User: The target is the ATPase subunit of an ABC-type phosphate/phosphonate transport system from Bacillaceae, possibly just one domain of it.

Target sequence: MEKEHYIKIKQDELIKFKELFFNFQYESERLENVLCGFLNDHNLGTLFLNWLMQQKKQSESDDMINEVYGDIDELITRFNYYFLNN

Starting minibinder: MAKKKKTKLSKKEREKEQRFRKYFIKAVLRFLLELYRKAEEANGGGGDDDESEALRELYLILKELYKAVAN

Computed backbone of the complex, before any changes:
Amino acid sequence: MEKEHYIKIKQDELIKFKELFFNFQYESERLENVLCGFLNDHNLGTLFLNWLMQQKKQSESDDMINEVYGDIDELITRFNYYFLNN
Amino acid sequence: MAKKKKTKLSKKEREKEQRFRKYFIKAVLRFLLELYRKAEEANGGGGDDDESEALRELYLILKELYKAVAN
Repeated sequence: MEKEHYIKIKQDELIKFKELFFNFQYESERLENVLCGFLNDHNLGTLFLNWLMQQKKQSESDDMINEVYGDIDELITRFNYYFLNN
Repeated sequence: MAKKKKTKLSKKEREKEQRFRKYFIKAVLRFLLELYRKAEEANGGGGDDDESEALRELYLILKELYKAVAN
């Protein structure tokens, strides 16, 4: 009901994601940083945080969500850390 | 002699950080995949303009990344 997609994808972003796929097993820390940067560059941080809180809410009645994502409160904390430091 | 930098985290703590990073990456990728699906639905199942094509290409790349992280 609210926003349509606001993401405008640049060619260099697509190339960066392709490179990270190629190197994923060696560079998971870099992948995390690039993904957080992508969220920030496209102003998706609030949407992602809201999405995490929705997953947390659903996890109270669906244990498979906890199996997929682990401790969602810690994911929320980690995401806030990245916005404060990068 | 001591060629290694100060590795202060125990093996247990490093394994925990690696698992947590994997969960975090998985969550971000899943969010982006779901965001794409919602954008596709709002756009009537996908237009053929340049923006829609770029979003589809991004979606395919993110799917491959998600598979790699999940394994």

All structures and binding effects here are predicted, not measured.

The first design changes the binder's K to P at position 3 and L to N at position 55. K3 has no steady contact, while L55, on helix 2, touches target H5, I7 and I9. Gain, loss, or wash?

Reply: A predicted wash, so the starting design remains the baseline. P3 is free and N55 only grazes target I7, K8 and I9. A new salt bridge from binder E51 to target K8 may offset the lost packing.

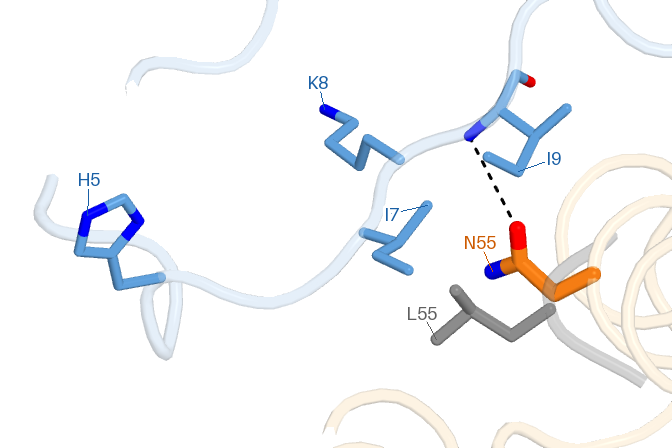
L to N at position 55 beside target H5, I7, K8 and I9, with the old side chain gray, the new orange and target residues blue. Throughout, dashed lines are the polar contacts of just the one model drawn; a bond that most other predictions lack is treated as absent in the text.

User: Is binding likely to be reinforced by D to E at position 50, L to F at 58 and A to F at 68? D50 is free, L58 touches target I9, L14 and F17, and A68 meets target F24.

Reply: Yes, reinforcement is predicted, and this becomes the baseline. E50 stays free, F58 adds target F38 to leucine's partners, and F68 lies against target F21 and Y26. Either ring may help by covering more hydrophobic surface.

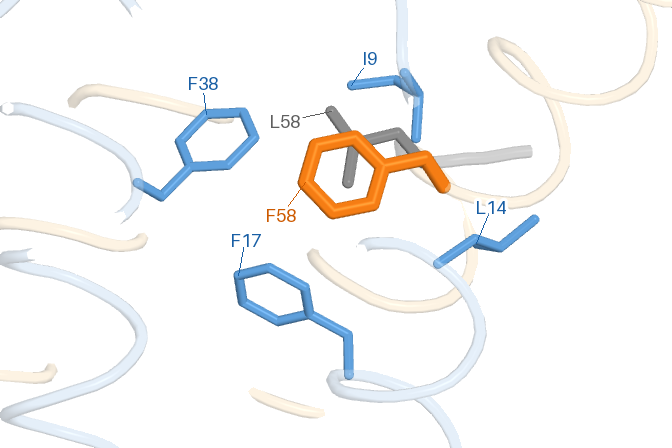
L to F at position 58, with target I9, L14, F17 and F38.

User: What's the verdict on K to L at position 22, Y to F at 23, A to F at 27 and F to H at 58? K22 pairs with target E27, Y23 touches target V68, Y69 and G70, A27 meets target F48 and Y69, and F58 sits as just described.

Reply: Unfavorable: weaker predicted binding. L22 trades its salt bridge for target F24, while F23 and F27 both reach target L75, possibly crowding helix 1. H58 hydrogen-bonds to the target's I9 backbone but loses its F17 and F38, perhaps a poor exchange.

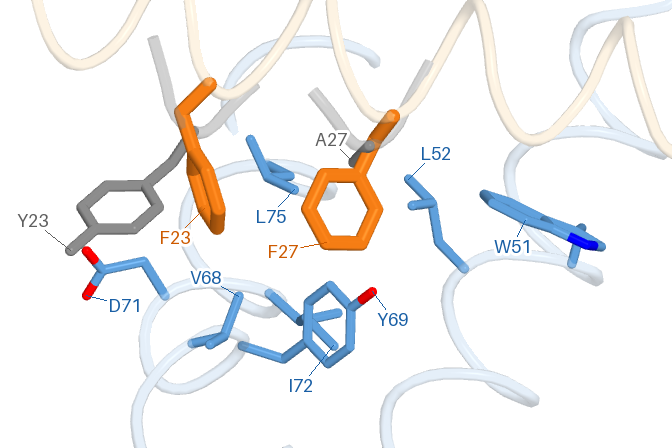
A to F at position 27 and Y to F at 23, with target W51, L52, Y69 and L75.

User: Gain, loss, or wash for R to L at position 21, Y to V at 23, K to R at 26 and L to H at 65? R21 pairs with target E32, Y23 and K26 touch target V68 and Y69, and L65 meets target F21 and Y26.

Reply: A predicted loss. V23 touches target Y69 and L75, and R26 keeps a hydrogen bond to target V68's backbone. L21 cannot form the salt bridge and the more polar H65 loses target Y26, both plausible costs.

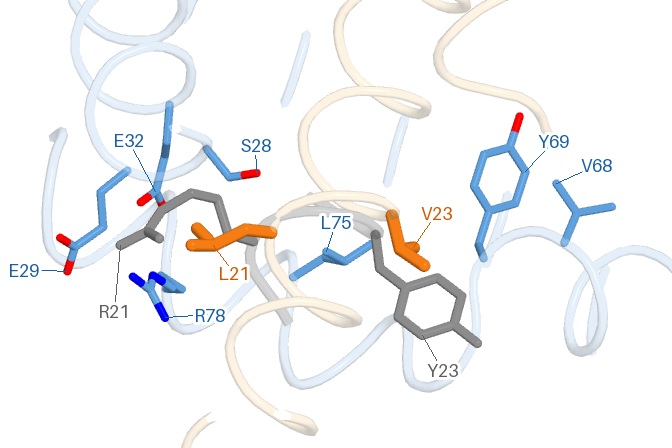
R to L at position 21 and Y to V at 23, with target E32, V68, Y69 and L75.

User: Do I to T at position 25, Y to F at 36 and V to A at 69 reinforce the interaction? I25 touches target E27, L31, E32 and L35, Y36 meets target I7, I9 and F38, and V69 meets target Y26 and E27.

Reply: No, it is predicted to stay as is, and the baseline stands. T25 loses only target E27, F36 keeps the same packing, and A69 brushes target Y26. The trimmed contacts seem to matter little.

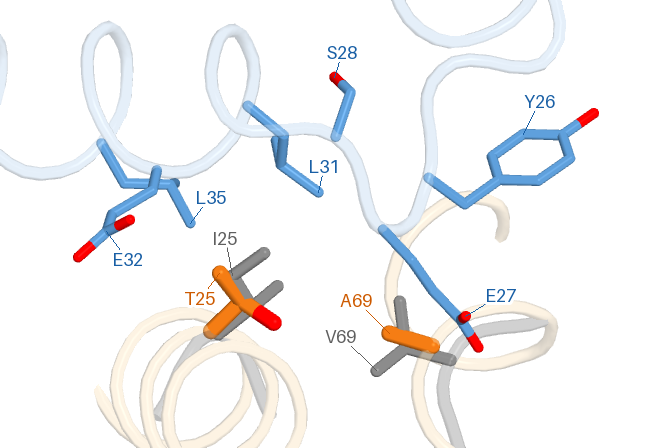
I to T at position 25 and V to A at 69, with target Y26, E27, L31, E32 and L35.

User: What's the verdict on A to P at position 2, K to P at 3, I to H at 25 and R to Q at 30? The first two are free, I25 sits as before, and R30 touches target W51 and Y69.

Reply: Favorable: stronger predicted binding, and all four mutations enter the baseline. The prolines stay free and Q30 keeps arginine's partners. H25 hydrogen-bonds to target E32 while resting against target S28, L31 and L35. A polar ring plausibly suits this mixed surface, though its effect isn't isolated.

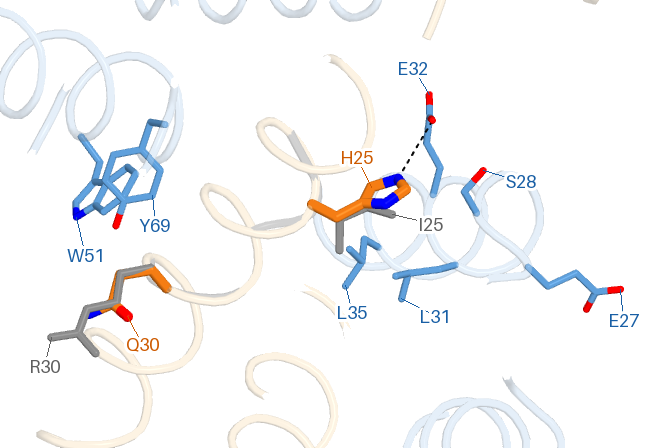
I to H at position 25 and R to Q at 30, with target L31, E32, L35, W51 and Y69.

User: Quick check on F to D at position 20, L to M at 35 and F to Y at 58. F20 touches target E74, L75 and R78, L35 meets target L44, and F58 covers the patch around target F17. Gain, loss, or wash?

Reply: A computed loss. M35 adds target H5 and Y58 keeps the same partners. D20 gives up the ring's packing and puts negative charge near target E74, making it the likeliest cause.

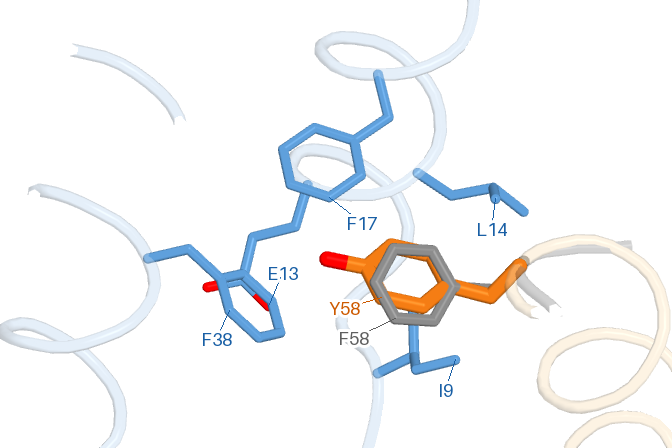
F to Y at position 58, with target I9, L14, F17 and F38.

User: Is binding reinforced by M to D at position 1, E to K at 17, F to K at 20 and Y to P at 23? M1 is free, E17 pairs with target R78, F20 lies against that same arginine, and Y23 spans target V68 to G70.

Reply: No, it is predicted to be undermined. D1, K17 and K20 make no steady contact, and P23 keeps only target Y69. Target R78 may repel the lysines, and proline may distort the helix.

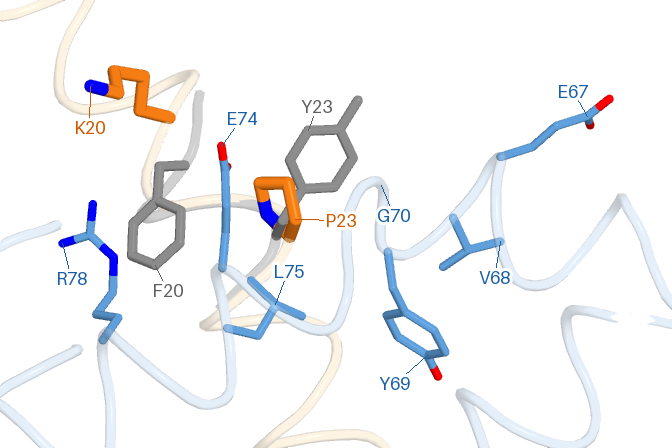
Y to P at position 23 and F to K at 20, with target V68, Y69, E74, L75 and R78.

User: What's the verdict on R to G at position 21 and L to F at 55? R21 pairs with target E32, and L55 now just skims target I9.

Reply: Unfavorable: weaker modelled binding. F55 reaches target Y6, but target E32 loses both the salt bridge and its hydrogen bond from binder H25. That probably outweighs the added packing, and glycine may also loosen the helix.

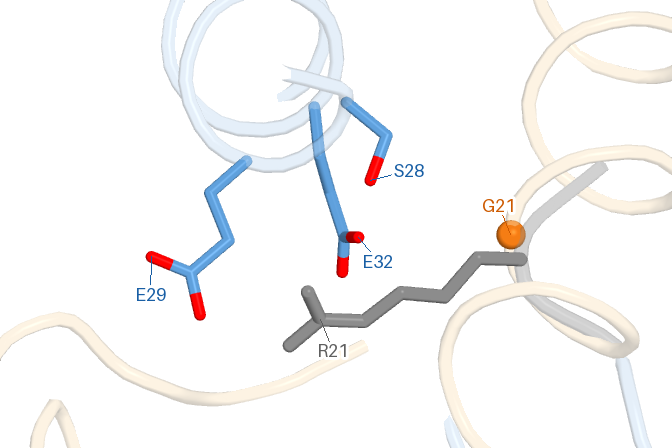
R to G at position 21, with target S28, E29 and E32.

User: Gain, loss, or wash for F to W at position 24 and E to N at 34? F24 nestles among target E32, C36, F48, L75 and F79, and E34 hydrogen-bonds to target W51.

Reply: A predicted loss. W24 loses target E32 and F48, suggesting the larger ring fits poorly. The shorter N34 hardly reaches target W51, so either mutation could be responsible.

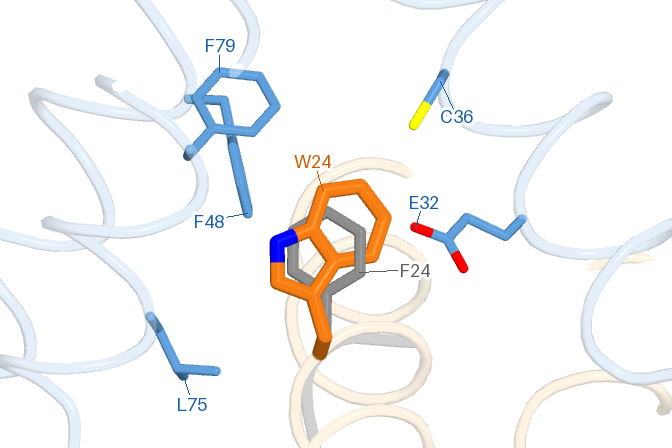
F to W at position 24, with target E32, C36, F48, L75 and F79.

User: Are F to R at position 20 and L to D at 32 likely to reinforce binding? F20 rests on target E74, L75 and R78, and L32 on target F38.

Reply: No, predicted binding is severely undermined. No reliable bound arrangement emerges, so contacts can't explain the result. Putting charges at two hydrophobic contact sites is a plausible cause.

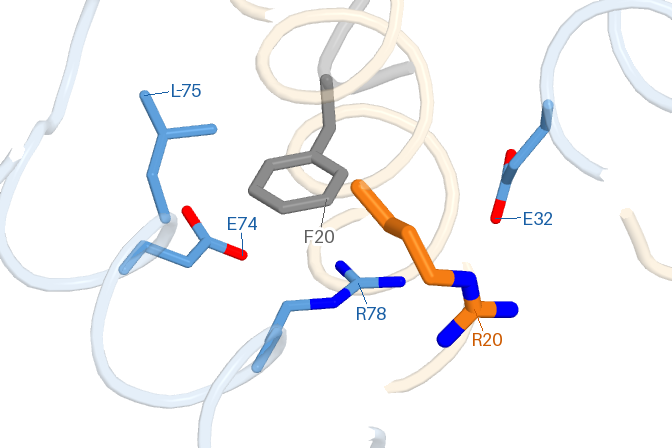
F to R at position 20, overlaid on the baseline's pose, with target E32, E74, L75 and R78.

User: What's the verdict on M to S at position 1 and Y to N at 23? M1 is free, and Y23 lies along target V68, Y69 and G70.

Reply: Favorable: stronger predicted binding, making this the baseline. S1 stays free, while N23 touches target Y69 and hydrogen-bonds to its backbone. That bond probably explains the gain, since the F, V and P side chains tried here cannot make it, though a contribution from S1 isn't excluded.

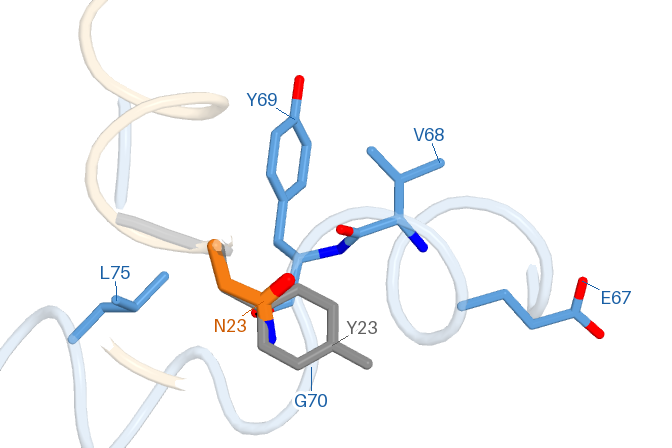
Y to N at position 23, with target V68, Y69 and G70.

User: Quick check on Q to L at position 18 and Y to R at 59, where neither old residue steadily touches the target: gain, loss, or wash?

Reply: A computed wash, so the baseline holds. Neither replacement makes steady contact, probably because both lie outside the interface.

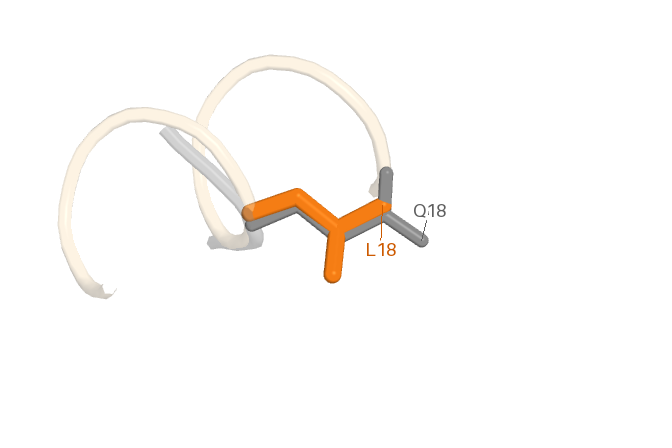
Q to L at position 18, with no target residue near enough to draw.

User: Is the interaction reinforced by K to L at position 6, L to N at 55 and E to N at 57? K6 is free, L55 now touches target Y6, and E57 meets target L14 and pairs with target K18.

Reply: No, it is expected to stay as is, and so does the baseline. L6 is free and N57 loses both partners. N55 keeps target Y6 and adds a hydrogen bond to target I9's backbone, which may compensate.

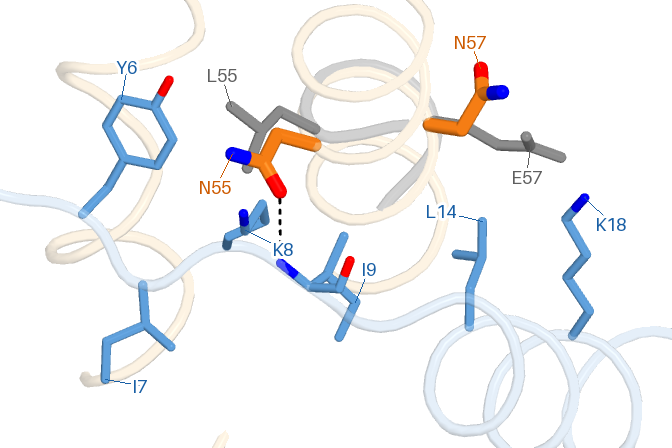
L to N at position 55 and E to N at 57, with target Y6, I9, L14 and K18.

User: What's the verdict on A to Y at position 27 and L to V at 65? A27 touches target F48, W51 and Y69, and L65 meets target F17, L20 and F21.

Reply: Very unfavorable: much weaker predicted binding. Y27 reaches target L52 and L75, but both it and binder N23 lose target Y69. As with phenylalanine here, bulk may displace neighboring contacts. V65 keeps only target F21, which may add to the cost.

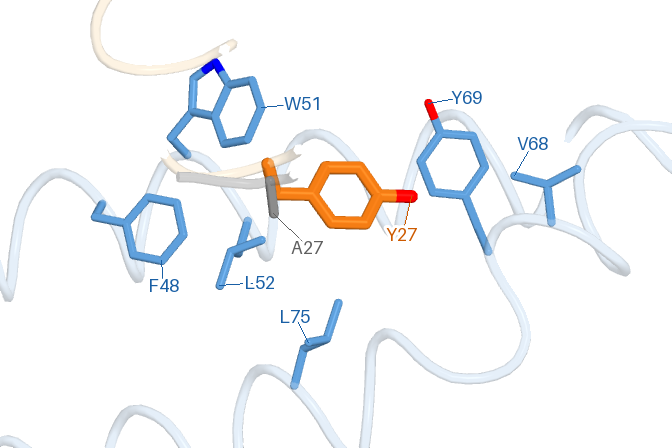
A to Y at position 27, with target F48, W51, L52, Y69 and L75.

User: Gain, loss, or wash for E to W at position 17, R to Y at 21 and F to P at 68? E17 pairs with target R78, R21 bonds to target S28 and E32, and F68 touches target Y26.

Reply: A large predicted loss. W17 only grazes target R78, Y21 lies against target S28, E29 and E32, and P68 loses contact. Removing two salt bridges probably hurts, and proline may fray helix 2.

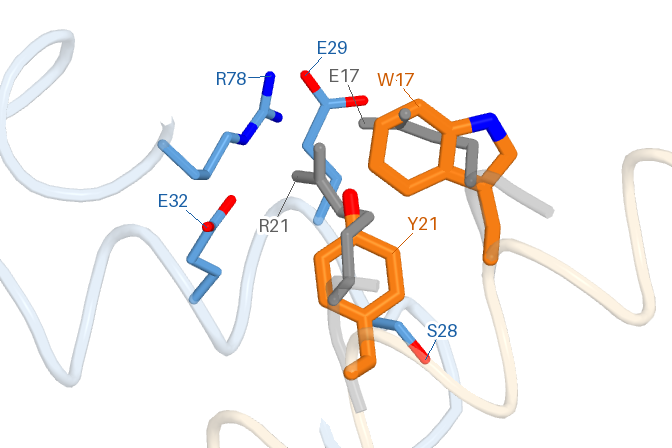
R to Y at position 21 and E to W at 17, with target S28, E29, E32 and R78.

User: Which design is best overall, and what does this target want from a binder?

Reply: The current baseline, predicted to bind far better than the start. It carries forward S1, P2, P3, N23, H25, Q30, E50, F58 and F68.

Final sequence: SPPKKKTKLSKKEREKEQRFRKNFHKAVLQFLLELYRKAEEANGGGGDDEESEALREFYLILKELYKFVAN

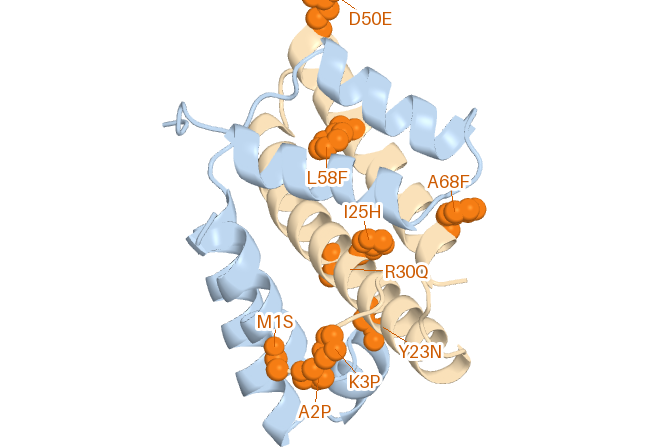
The final complex, with the target pale blue, the binder pale orange and side chains that differ from the start as orange spheres.

The predictions favor a hydrophobic face across both binder helices, though grouped mutations leave individual preferences inferred. On helix 1, that means phenylalanine at 20 and 24 around target L75, a small residue at 27 beside target F48, and leucine at 32 against target F38. Binder V28 and F31 also line this face but are never varied. On helix 2, F58, L65 and F68 cover target F17, F21 and Y26.

Around that core, they favor matched polar partners: E17 for target R78, R21 and H25 for target E32, N23 for the backbone of target Y69, and E34 for target W51. The binder's N-terminal loop and positions 18 and 59 appear tolerant, and 55 accepts asparagine. The predictions disfavor designs with charge at 20 or 32, bulkier rings at 24, any ring tried at 27, polar rings at 58 or 65, proline at 23 or 68, or lost salt bridges at 17 and 21.